Antibody Fv substitutions against a Brevibacillus YxiG family protein

The target was a YxiG family protein from Brevibacillus: MSRFDDVMGMLWGCRVYNYNINMLQHSIFLDVVRNYDGTEEQFKVILENVLSFVWINDCGETREILSEWDFLDLVSFDTVKDTAIRIIGDEFASQYSANPNICIEIWNSVMLIEAKKIRIGEEEFKLRS

The starting Fv had these heavy (HC) and light (LC) chains, each numbered sequentially: VH: EVQLVESGGGLIQPGGSLRLSCAASGLTLSFNRIHWVRQAPGKGLEWVSVLYLSGRALYADSVKGRFTISRNNSKNTLYLQMNSLRAEDTAIYYCARNKSPRFDSWGQGTLVTVSS VL: DIQMTQSPSSVSASVGDRVTITCRASQGRDYRVAWYQQKPGKAPQLLIYAASILQSGVPPRFSGSGSGTDFTLTITSLQPEDFASYYCQQYSSLPRVTFGGGTKVEIK

Modelled complex:
């Protein structure tokens, strides 16, 4: 397993207590809290050089409101391959497309992100050229 | 309306193989976490496996190395390939949709009996 | 790993009785606890999630409570259709989705 796979695996089951989509900096960040063996660790995850993202909140069902929760459950965080998003039924479909390389499951919502670089805590990884 | 329908159960000898199917309707499989959960006769529920949206699979220790979860998105169907079956794998196998923190939709189950 | 210890394993009760079922998690502070009802020959059905939120369509005689390591399902006036098995469940992104051992509620 690569170092990136190991570090990314540490994100599963963490809590996100703050997040931002920074349109001016083309970045998405998550403030993450990891609980492991009774030890609490806080760090940032920053997706940089974001080319596109898609928030899929409902695939036939509306996301329920979890009003008693004040954090996001980071259910999974993984790379994806051979994933493409296209606008269908329009001559401009090829003009408006995305090739996500990161898939994040937050509670029951999905965020697909196309980014060139990711920082997890102090470690930095290139996702593509 | 969400529906999950399991199939492929049956009687098999120890060491044999079966492939279970979970056909989904009313949801898109590639955007939903579906788990396999089993229940031995007269016993409680036991988690078996999950396929995450990224395609990553996780397994219970009791089945790791013998069972493989997969999906066919064009058929909207989840599979559980069960190899090297043992008597203790005898159970009703359910597929269940996870909407963290809960399983909100269950199929009716398919019975797998492993005996000589 | 988080183990869920459920008690009692069975209870005999009459229609109209109050029934209380408990689950204890081996490690606490996780609110990802759900309760399921299972009738013989049927799939489990969700009753309560996030420890205390009733699933849509579940009668208000069902309630859930708890924090830390101790969680409780209460049926305040048992009805004939409530004779069933009940399971608690915790969820984790690690392969630690675990169920309690179950509680069978039987007619007295």
């Amino acid at each position: 397993m690569s170092r990136f796979d190991d570090v990314m695996g540490m994100l599963w089951g963490c809590r996100v207590y703050n997040y931002n989509i920074n349109m001016l900096q083309h970045s998405i960040f998550l403030d993450v809290v990891r609980n492991y063996d009774g030890t609490e660790e806080q760090f940032k995850v920053i997706l940089e050089n974001v080319l596109s993202f898609v928030w899929i909140n409902d695939c036939g069902e509306t996301r329920e409101i979890l009003s008693e929760w004040d954090f996001l459950d980071l259910v999974s965080f993984d790379t994806v391959k051979d994933t493409a998003i296209r606008i269908i039924g329009d001559e401009f479909a090829s003009q408006y497309s995305a090739n996500p390389n990161i898939c994040i499951e937050i509670w029951n919502s999905v965020m697909l992100i196309e980014a060139k670089k990711i920082r997890i805590g102090e470690e930095e990884f290139k996702l593509r050229s | 309306e969400v529906q999950l329908v399991e199939s492929g159960g049956g009687l098999i000898q120890p060491g044999g193989s079966l492939r279970l199917s979970c056909a989904a309707s009313g949801l898109t499989l590639s955007f939903n976490r579906i788990h396999w959960v089993r229940q031995a006769p007269g016993k409680g529920l036991e988690w078996v496996s999950v396929l995450y949206l990224s395609g990553r699979a996780l397994y219970a220790d009791s089945v790791k190395g013998r069972f493989t979860i997969s999906r066919n998105n064009s058929k909207n169907t989840l599979y559980l390939q069960m190899n090297s079956l043992r008597a203790e794998d005898t159970a009703i196998y359910y597929c269940a949709r996870n909407k963290s923190p809960r399983f909100d939709s269950w199929g009716q189950g398919t019975l797998v009996t492993v005996s000589s | 790993d988080i183990q869920m210890t459920q008690s009692p394993s069975s209870v005999s009760a009459s229609v109209g009785d109050r029934v209380t079922i408990t689950c204890r998690a081996s490690q606490g502070r996780d609110y990802r606890v759900a309760w399921y009802q299972q009738k013989p020959g049927k799939a489990p059905q969700l009753l309560i999630y996030a420890a205390s939120i009733l699933q849509s369509g579940v009668p208000p005689r069902f309630s859930g409570s708890g924090s830390g390591t101790d969680f409780t399902l209460t049926i305040t006036s048992l009805q004939p259709e409530d004779f069933a098995s009940y399971y608690c469940q915790q969820y984790s992104s690690l392969p630690r989705v675990t169920f309690g051992g179950g509680t069978k509620v039987e007619i007295k």

All structures and binding outcomes here were computed predictions, and none was measured.

The first mutant changed HC proline 101 to valine and LC alanine 50 to arginine. The proline had grazed target Trp107, and the alanine had rested against target Trp69. In predicted binding, the starting design held a large advantage and remained the current lead. The mutant could not be placed reliably. Arginine may have crowded target Trp69, or the HC loop may have needed proline's rigidity.

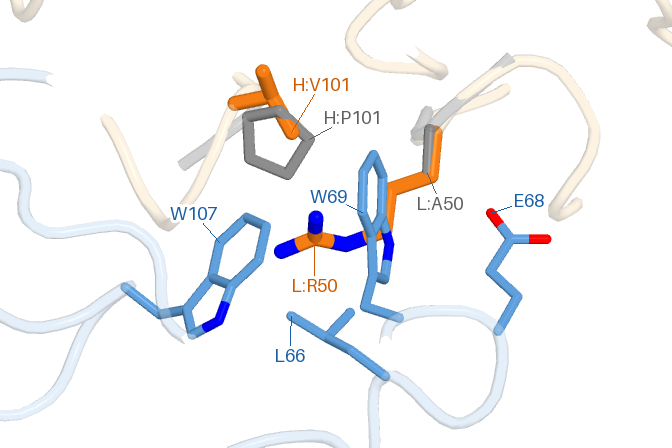
LC alanine 50 to arginine and HC proline 101 to valine are overlaid on the earlier pose, with old side chains gray, new ones orange, and target Leu66, Glu68, Trp69 and Trp107 blue. Throughout, dashed lines are the polar contacts of just the one model drawn; some don't hold up in repeat predictions, and the text doesn't count them.

The next mutant changed HC leucine 53 to methionine and HC arginine 56 to leucine, both in CDR-H2. The leucine had touched target Glu105 and Val110, while the arginine had lain against target Trp12 and formed a salt bridge with Asp78. The pair was predicted to hinder binding severely. No dependable pose emerged, though losing the positive charge beside target Asp78 was a plausible cause.

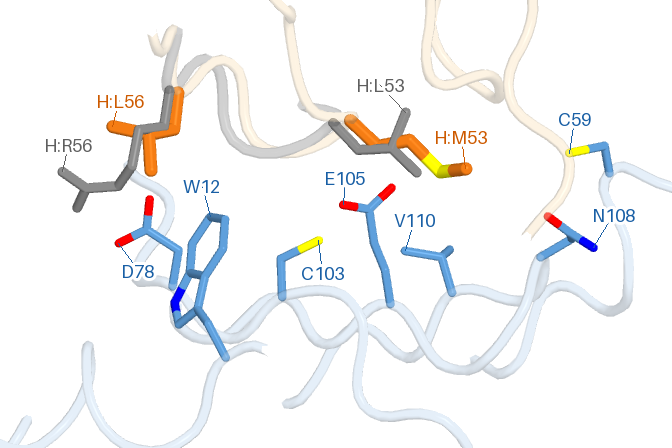
HC leucine 53 to methionine and arginine 56 to leucine are shown with target Trp12, Asp78, Glu105 and Val110.

HC tyrosine 52 to alanine came with LC tyrosine 49 to phenylalanine. The HC ring had covered target Trp12 and Ser76, and the LC framework tyrosine had hydrogen bonded to target Glu64. Modelled recognition was poorer than in the current lead. The alanine kept only target Trp12, and the phenylalanine touched Glu64 without bonding. Despite new contacts nearby, polar links to target Glu61, Asp73 and Asn108 disappeared, suggesting that the missing ring or hydroxyl had helped seat the binder.

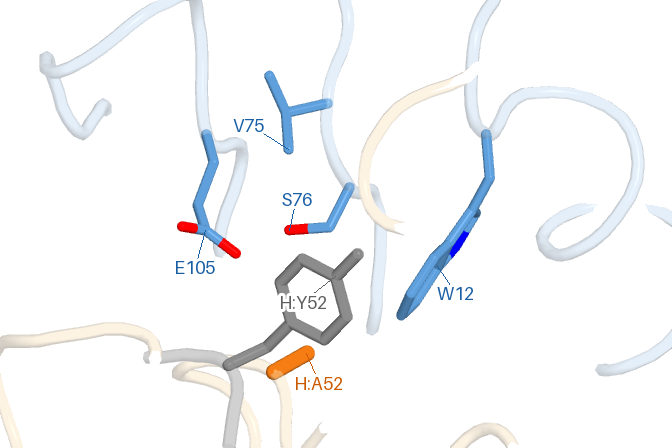
HC tyrosine 52 to alanine is shown with target Trp12, Val75, Ser76 and Glu105.

HC serine 100 to arginine was paired with LC serine 93 to glycine. The HC serine had hydrogen bonded to target Asp73 and, through its backbone, to Asn108; the LC serine had no stable contact. The binding prediction favored the current lead by a wide margin. The mutant found no convincing pose. Although arginine could complement an aspartate, it may have been too long for this site.

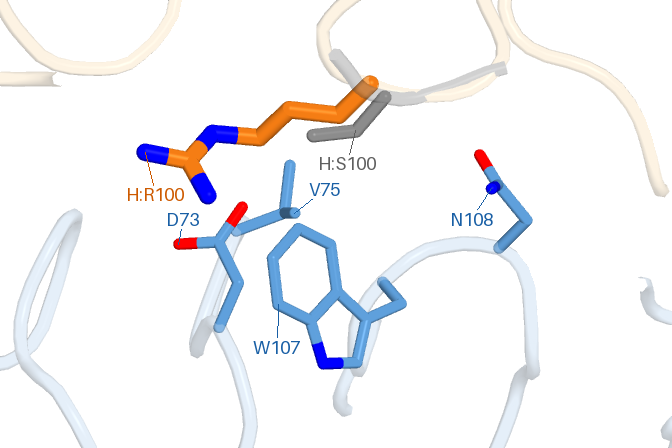
HC serine 100 to arginine is overlaid on the earlier pose beside target Asp73, Val75, Trp107 and Asn108.

Within CDR-H3, HC lysine 99 to tyrosine accompanied HC phenylalanine 103 to leucine. The lysine had formed a salt bridge with target Glu61 and touched Asn108, while the phenylalanine had no consistent target partner. These substitutions were predicted to help binding, and both entered the current lead. HC Tyr99 lay against target Arg63, Glu64 and Asn108 and hydrogen bonded to the Glu64 backbone. CDR-H1 gained hydrogen bonds to target Cys59 and Arg63, although LC Tyr49 lost its bond to Glu64. The broad ring probably fitted this target loop better, but HC Leu103, still without a steady contact, could have contributed indirectly.

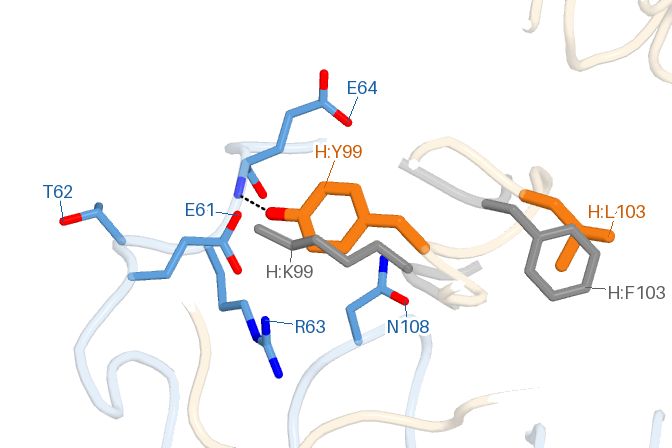
HC lysine 99 to tyrosine and phenylalanine 103 to leucine are shown with target Glu61, Arg63, Glu64 and Asn108.

HC arginine 97 to glycine was combined with LC proline 95 to valine. The arginine had paired with target Glu61 while sitting near the like-charged Arg63, and the proline had touched target Trp12. Predicted recognition fell far below that of the current lead. There was no trustworthy pose to interpret, but adding glycine and removing proline could have loosened both CDR3 loops.

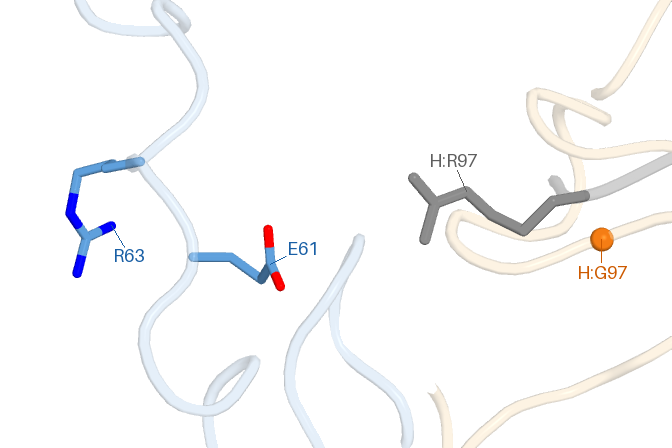
HC arginine 97 to glycine is shown with target Glu61 and Arg63.

Another mutant changed HC leucine 53 to phenylalanine and HC tyrosine 99 to serine. The leucine had touched target Glu105 and Val110, its backbone bonding to Glu105, and the tyrosine had spanned target Arg63, Glu64 and Asn108. The advantage in computed binding went to the current lead. The phenylalanine reached target Cys103 but lacked the backbone bond, and the serine only hydrogen bonded to target Asn108. Either that missing bond or the reduced loop coverage could have been responsible.

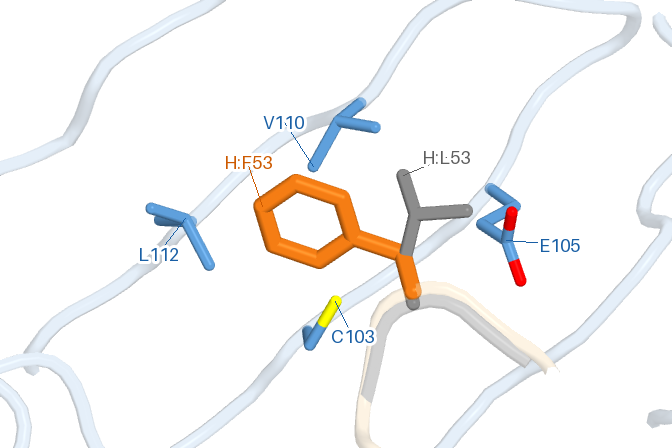
HC leucine 53 to phenylalanine is shown with target Cys103, Glu105, Val110 and Leu112.

HC tyrosine 99 to leucine came with LC aspartate 30 to asparagine. The tyrosine had held the target loop at Arg63 and Glu64, and the aspartate had formed a salt bridge with target Arg15. Together they hindered predicted binding. HC Leu99 touched only target Asn108, and LC Asn30 offered Arg15 just a backbone hydrogen bond. Leucine apparently could not reproduce the tyrosine's reach, though the lost charge pair may also have mattered.

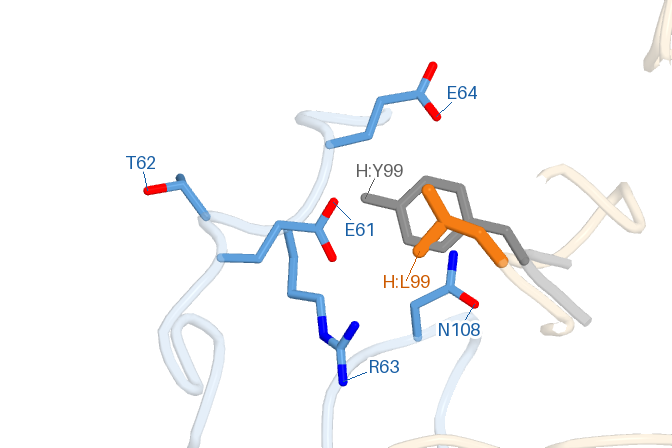
HC tyrosine 99 to leucine is shown with target Glu61, Arg63, Glu64 and Asn108.

HC tyrosine 52 to phenylalanine accompanied HC serine 54 to arginine. The tyrosine had contacted target Trp12 and Ser76, while the serine had sat against target Cys103 and hydrogen bonded to Asp78. Modelled recognition was much poorer than in the current lead. The mutant's placement was uncertain. Crowding by arginine seemed likely, but the missing tyrosine hydroxyl could not be ruled out.

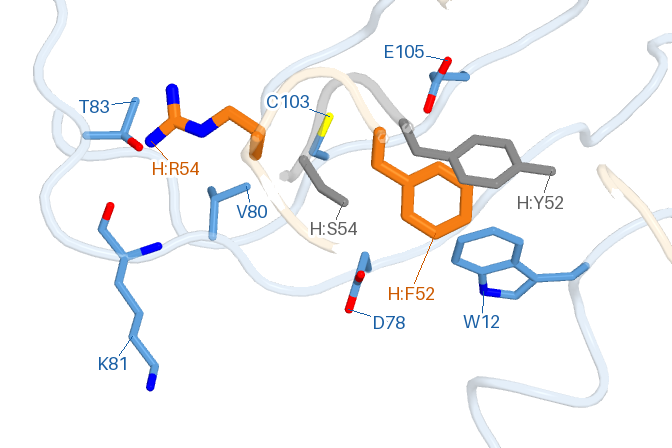
HC serine 54 to arginine and tyrosine 52 to phenylalanine are overlaid on the earlier pose near target Trp12, Asp78, Cys103 and Glu105.

HC leucine 53 to valine was paired with LC arginine 32 to leucine. The HC leucine had met target Glu105 and Val110, and the arginine had sat near the positive target Arg15. In predicted binding the advantage went to the mutant, which became the current lead. HC Val53 kept the leucine's contacts, including the backbone bond, and added target Cys103. LC Leu32 and HC Pro101 settled against target Trp69, and LC Arg96 gained a salt bridge with target Asp73. Relief of charge repulsion and closer nonpolar packing were both plausible, and the substitutions' effects could not be separated.

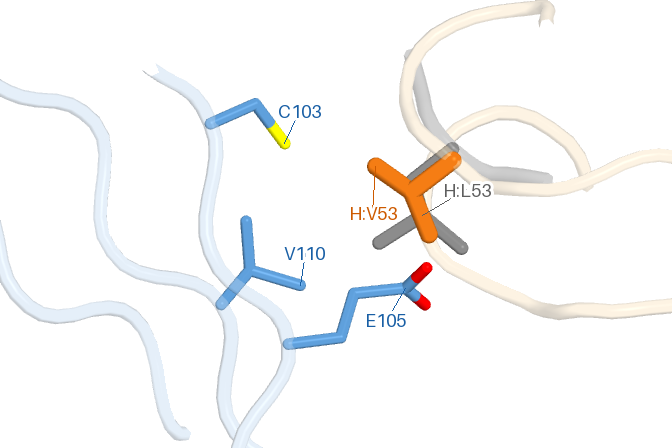
HC leucine 53 to valine is shown with target Cys103, Glu105 and Val110.

HC arginine 102 to asparagine came with LC tyrosine 31 to tryptophan. The arginine had formed a salt bridge with target Glu64, and the tyrosine had leaned on target Trp69. This combination was predicted to hinder binding. The asparagine only brushed target Arg63, while the tryptophan touched target Trp69 and Phe71. New CDR-H3 hydrogen bonds apparently did not offset losing the salt bridge and the CDR-H1 contacts with target Cys59.

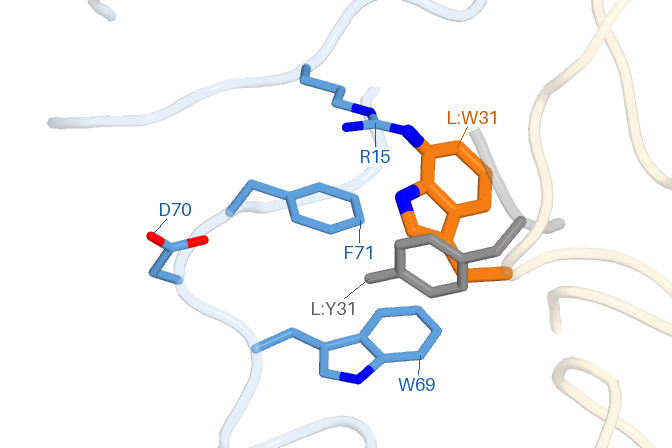
LC tyrosine 31 to tryptophan is shown with target Arg15, Trp69, Asp70 and Phe71.

HC proline 101 to phenylalanine was combined with LC tyrosine 49 to phenylalanine. The proline had nestled against target Trp69 and Trp107, whereas the tyrosine no longer had a lasting contact. Computed recognition was far poorer than in the current lead. HC Phe101 instead met target Gly13, Asp73 and Val75, and LC Phe49 stayed unengaged. The LC gained some packing but lost its salt bridges to target Arg15 and Asp73, suggesting that the bulky HC ring had disturbed its surroundings.

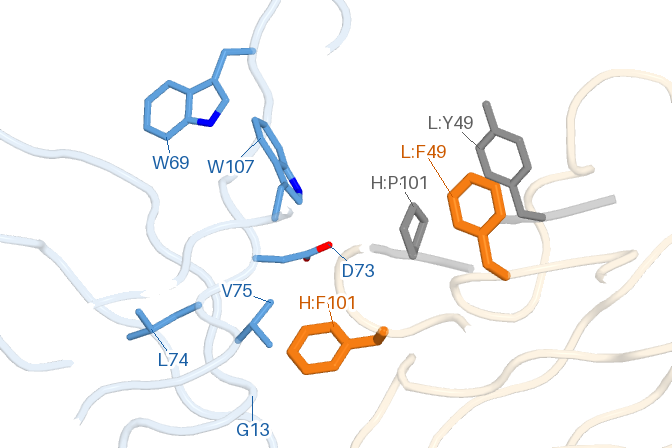
HC proline 101 and LC tyrosine 49, each changed to phenylalanine, are shown with target Gly13, Trp69, Asp73, Val75 and Trp107.

HC arginine 97 to isoleucine accompanied LC tyrosine 31 to tryptophan. The arginine had paired with target Glu61, and the tyrosine had touched target Trp69. The current lead kept the advantage in predicted binding. Neither new residue held a steady contact, and CDR-H1 traded contacts with target Cys59 for hydrogen bonds to Asp58. Losses at either substituted position could have explained the decline.

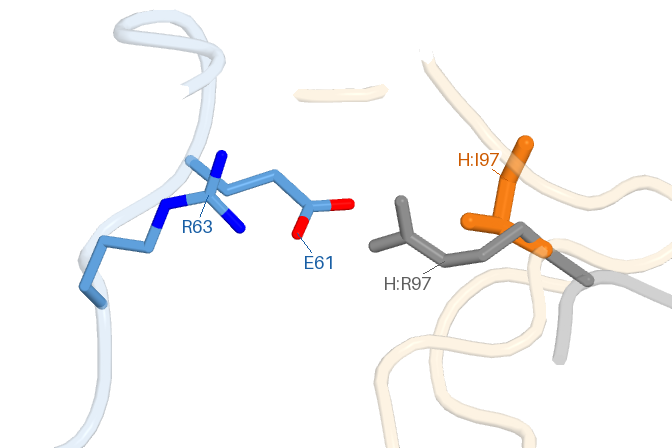
HC arginine 97 to isoleucine is shown with target Glu61 and Arg63.

HC arginine 97 to tyrosine was paired with LC alanine 50 to proline. The arginine had bridged to target Glu61 near Arg63, and the alanine had contacted target Trp69. The pair was predicted to be roughly neutral for binding and was not carried forward. The pose shifted, with the tyrosine skimming target Cys59 and Asn108, the proline meeting target Leu66 and Trp69, and CDR-H1 again moving to target Asp58. These contacts may have compensated for the lost salt bridge.

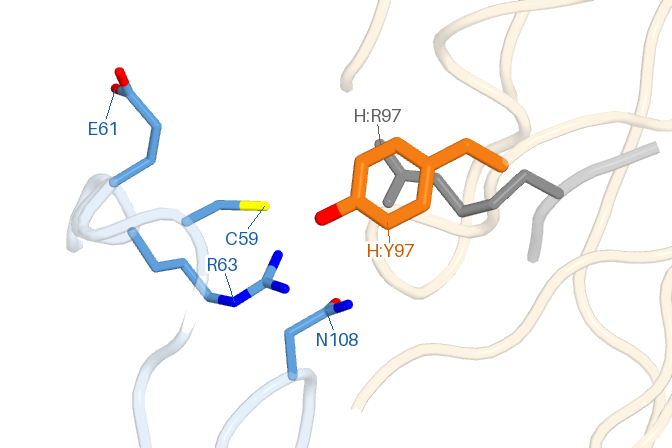
HC arginine 97 to tyrosine is shown with target Cys59, Glu61, Arg63 and Asn108.

The best design, predicted to bind far better than the start, carried HC leucine 53 to valine, HC lysine 99 to tyrosine, HC phenylalanine 103 to leucine and LC arginine 32 to leucine: VH: EVQLVESGGGLIQPGGSLRLSCAASGLTLSFNRIHWVRQAPGKGLEWVSVLYVSGRALYADSVKGRFTISRNNSKNTLYLQMNSLRAEDTAIYYCARNYSPRLDSWGQGTLVTVSS VL: DIQMTQSPSSVSASVGDRVTITCRASQGRDYLVAWYQQKPGKAPQLLIYAASILQSGVPPRFSGSGSGTDFTLTITSLQPEDFASYYCQQYSSLPRVTFGGGTKVEIK

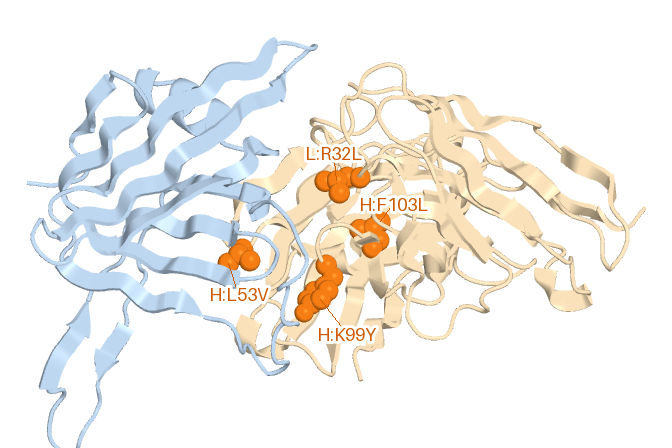
The final complex is shown with the target pale blue, the binder pale orange and the substituted side chains as orange spheres.

Overall, the predictions favored a binder that matched the target's charges and covered its tryptophans. HC Arg33, Arg56 and Arg102 paired with target Glu105, Asp78 and Glu64, respectively, while LC Arg96 met target Asp73 and LC Asp30 met target Arg15. The bridge from HC Arg97 to target Glu61 appeared replaceable only in a mutant whose pose shifted. The preferred packing put HC Tyr52 on target Trp12, a compact valine at HC 53 against target Cys103 and Val110, tyrosine at HC 99 along target Arg63 and Glu64, and HC Pro101 with LC Tyr31 and Leu32 around target Trp69.

Because substitutions always came in pairs, advice on single positions remained an inference. With that limit, the predictions argued against arginine at the small HC 54, HC 100 and LC 50 sites, against replacing HC Pro101 or shrinking HC Tyr52 or Tyr99, and against placing positive charge beside target Arg15.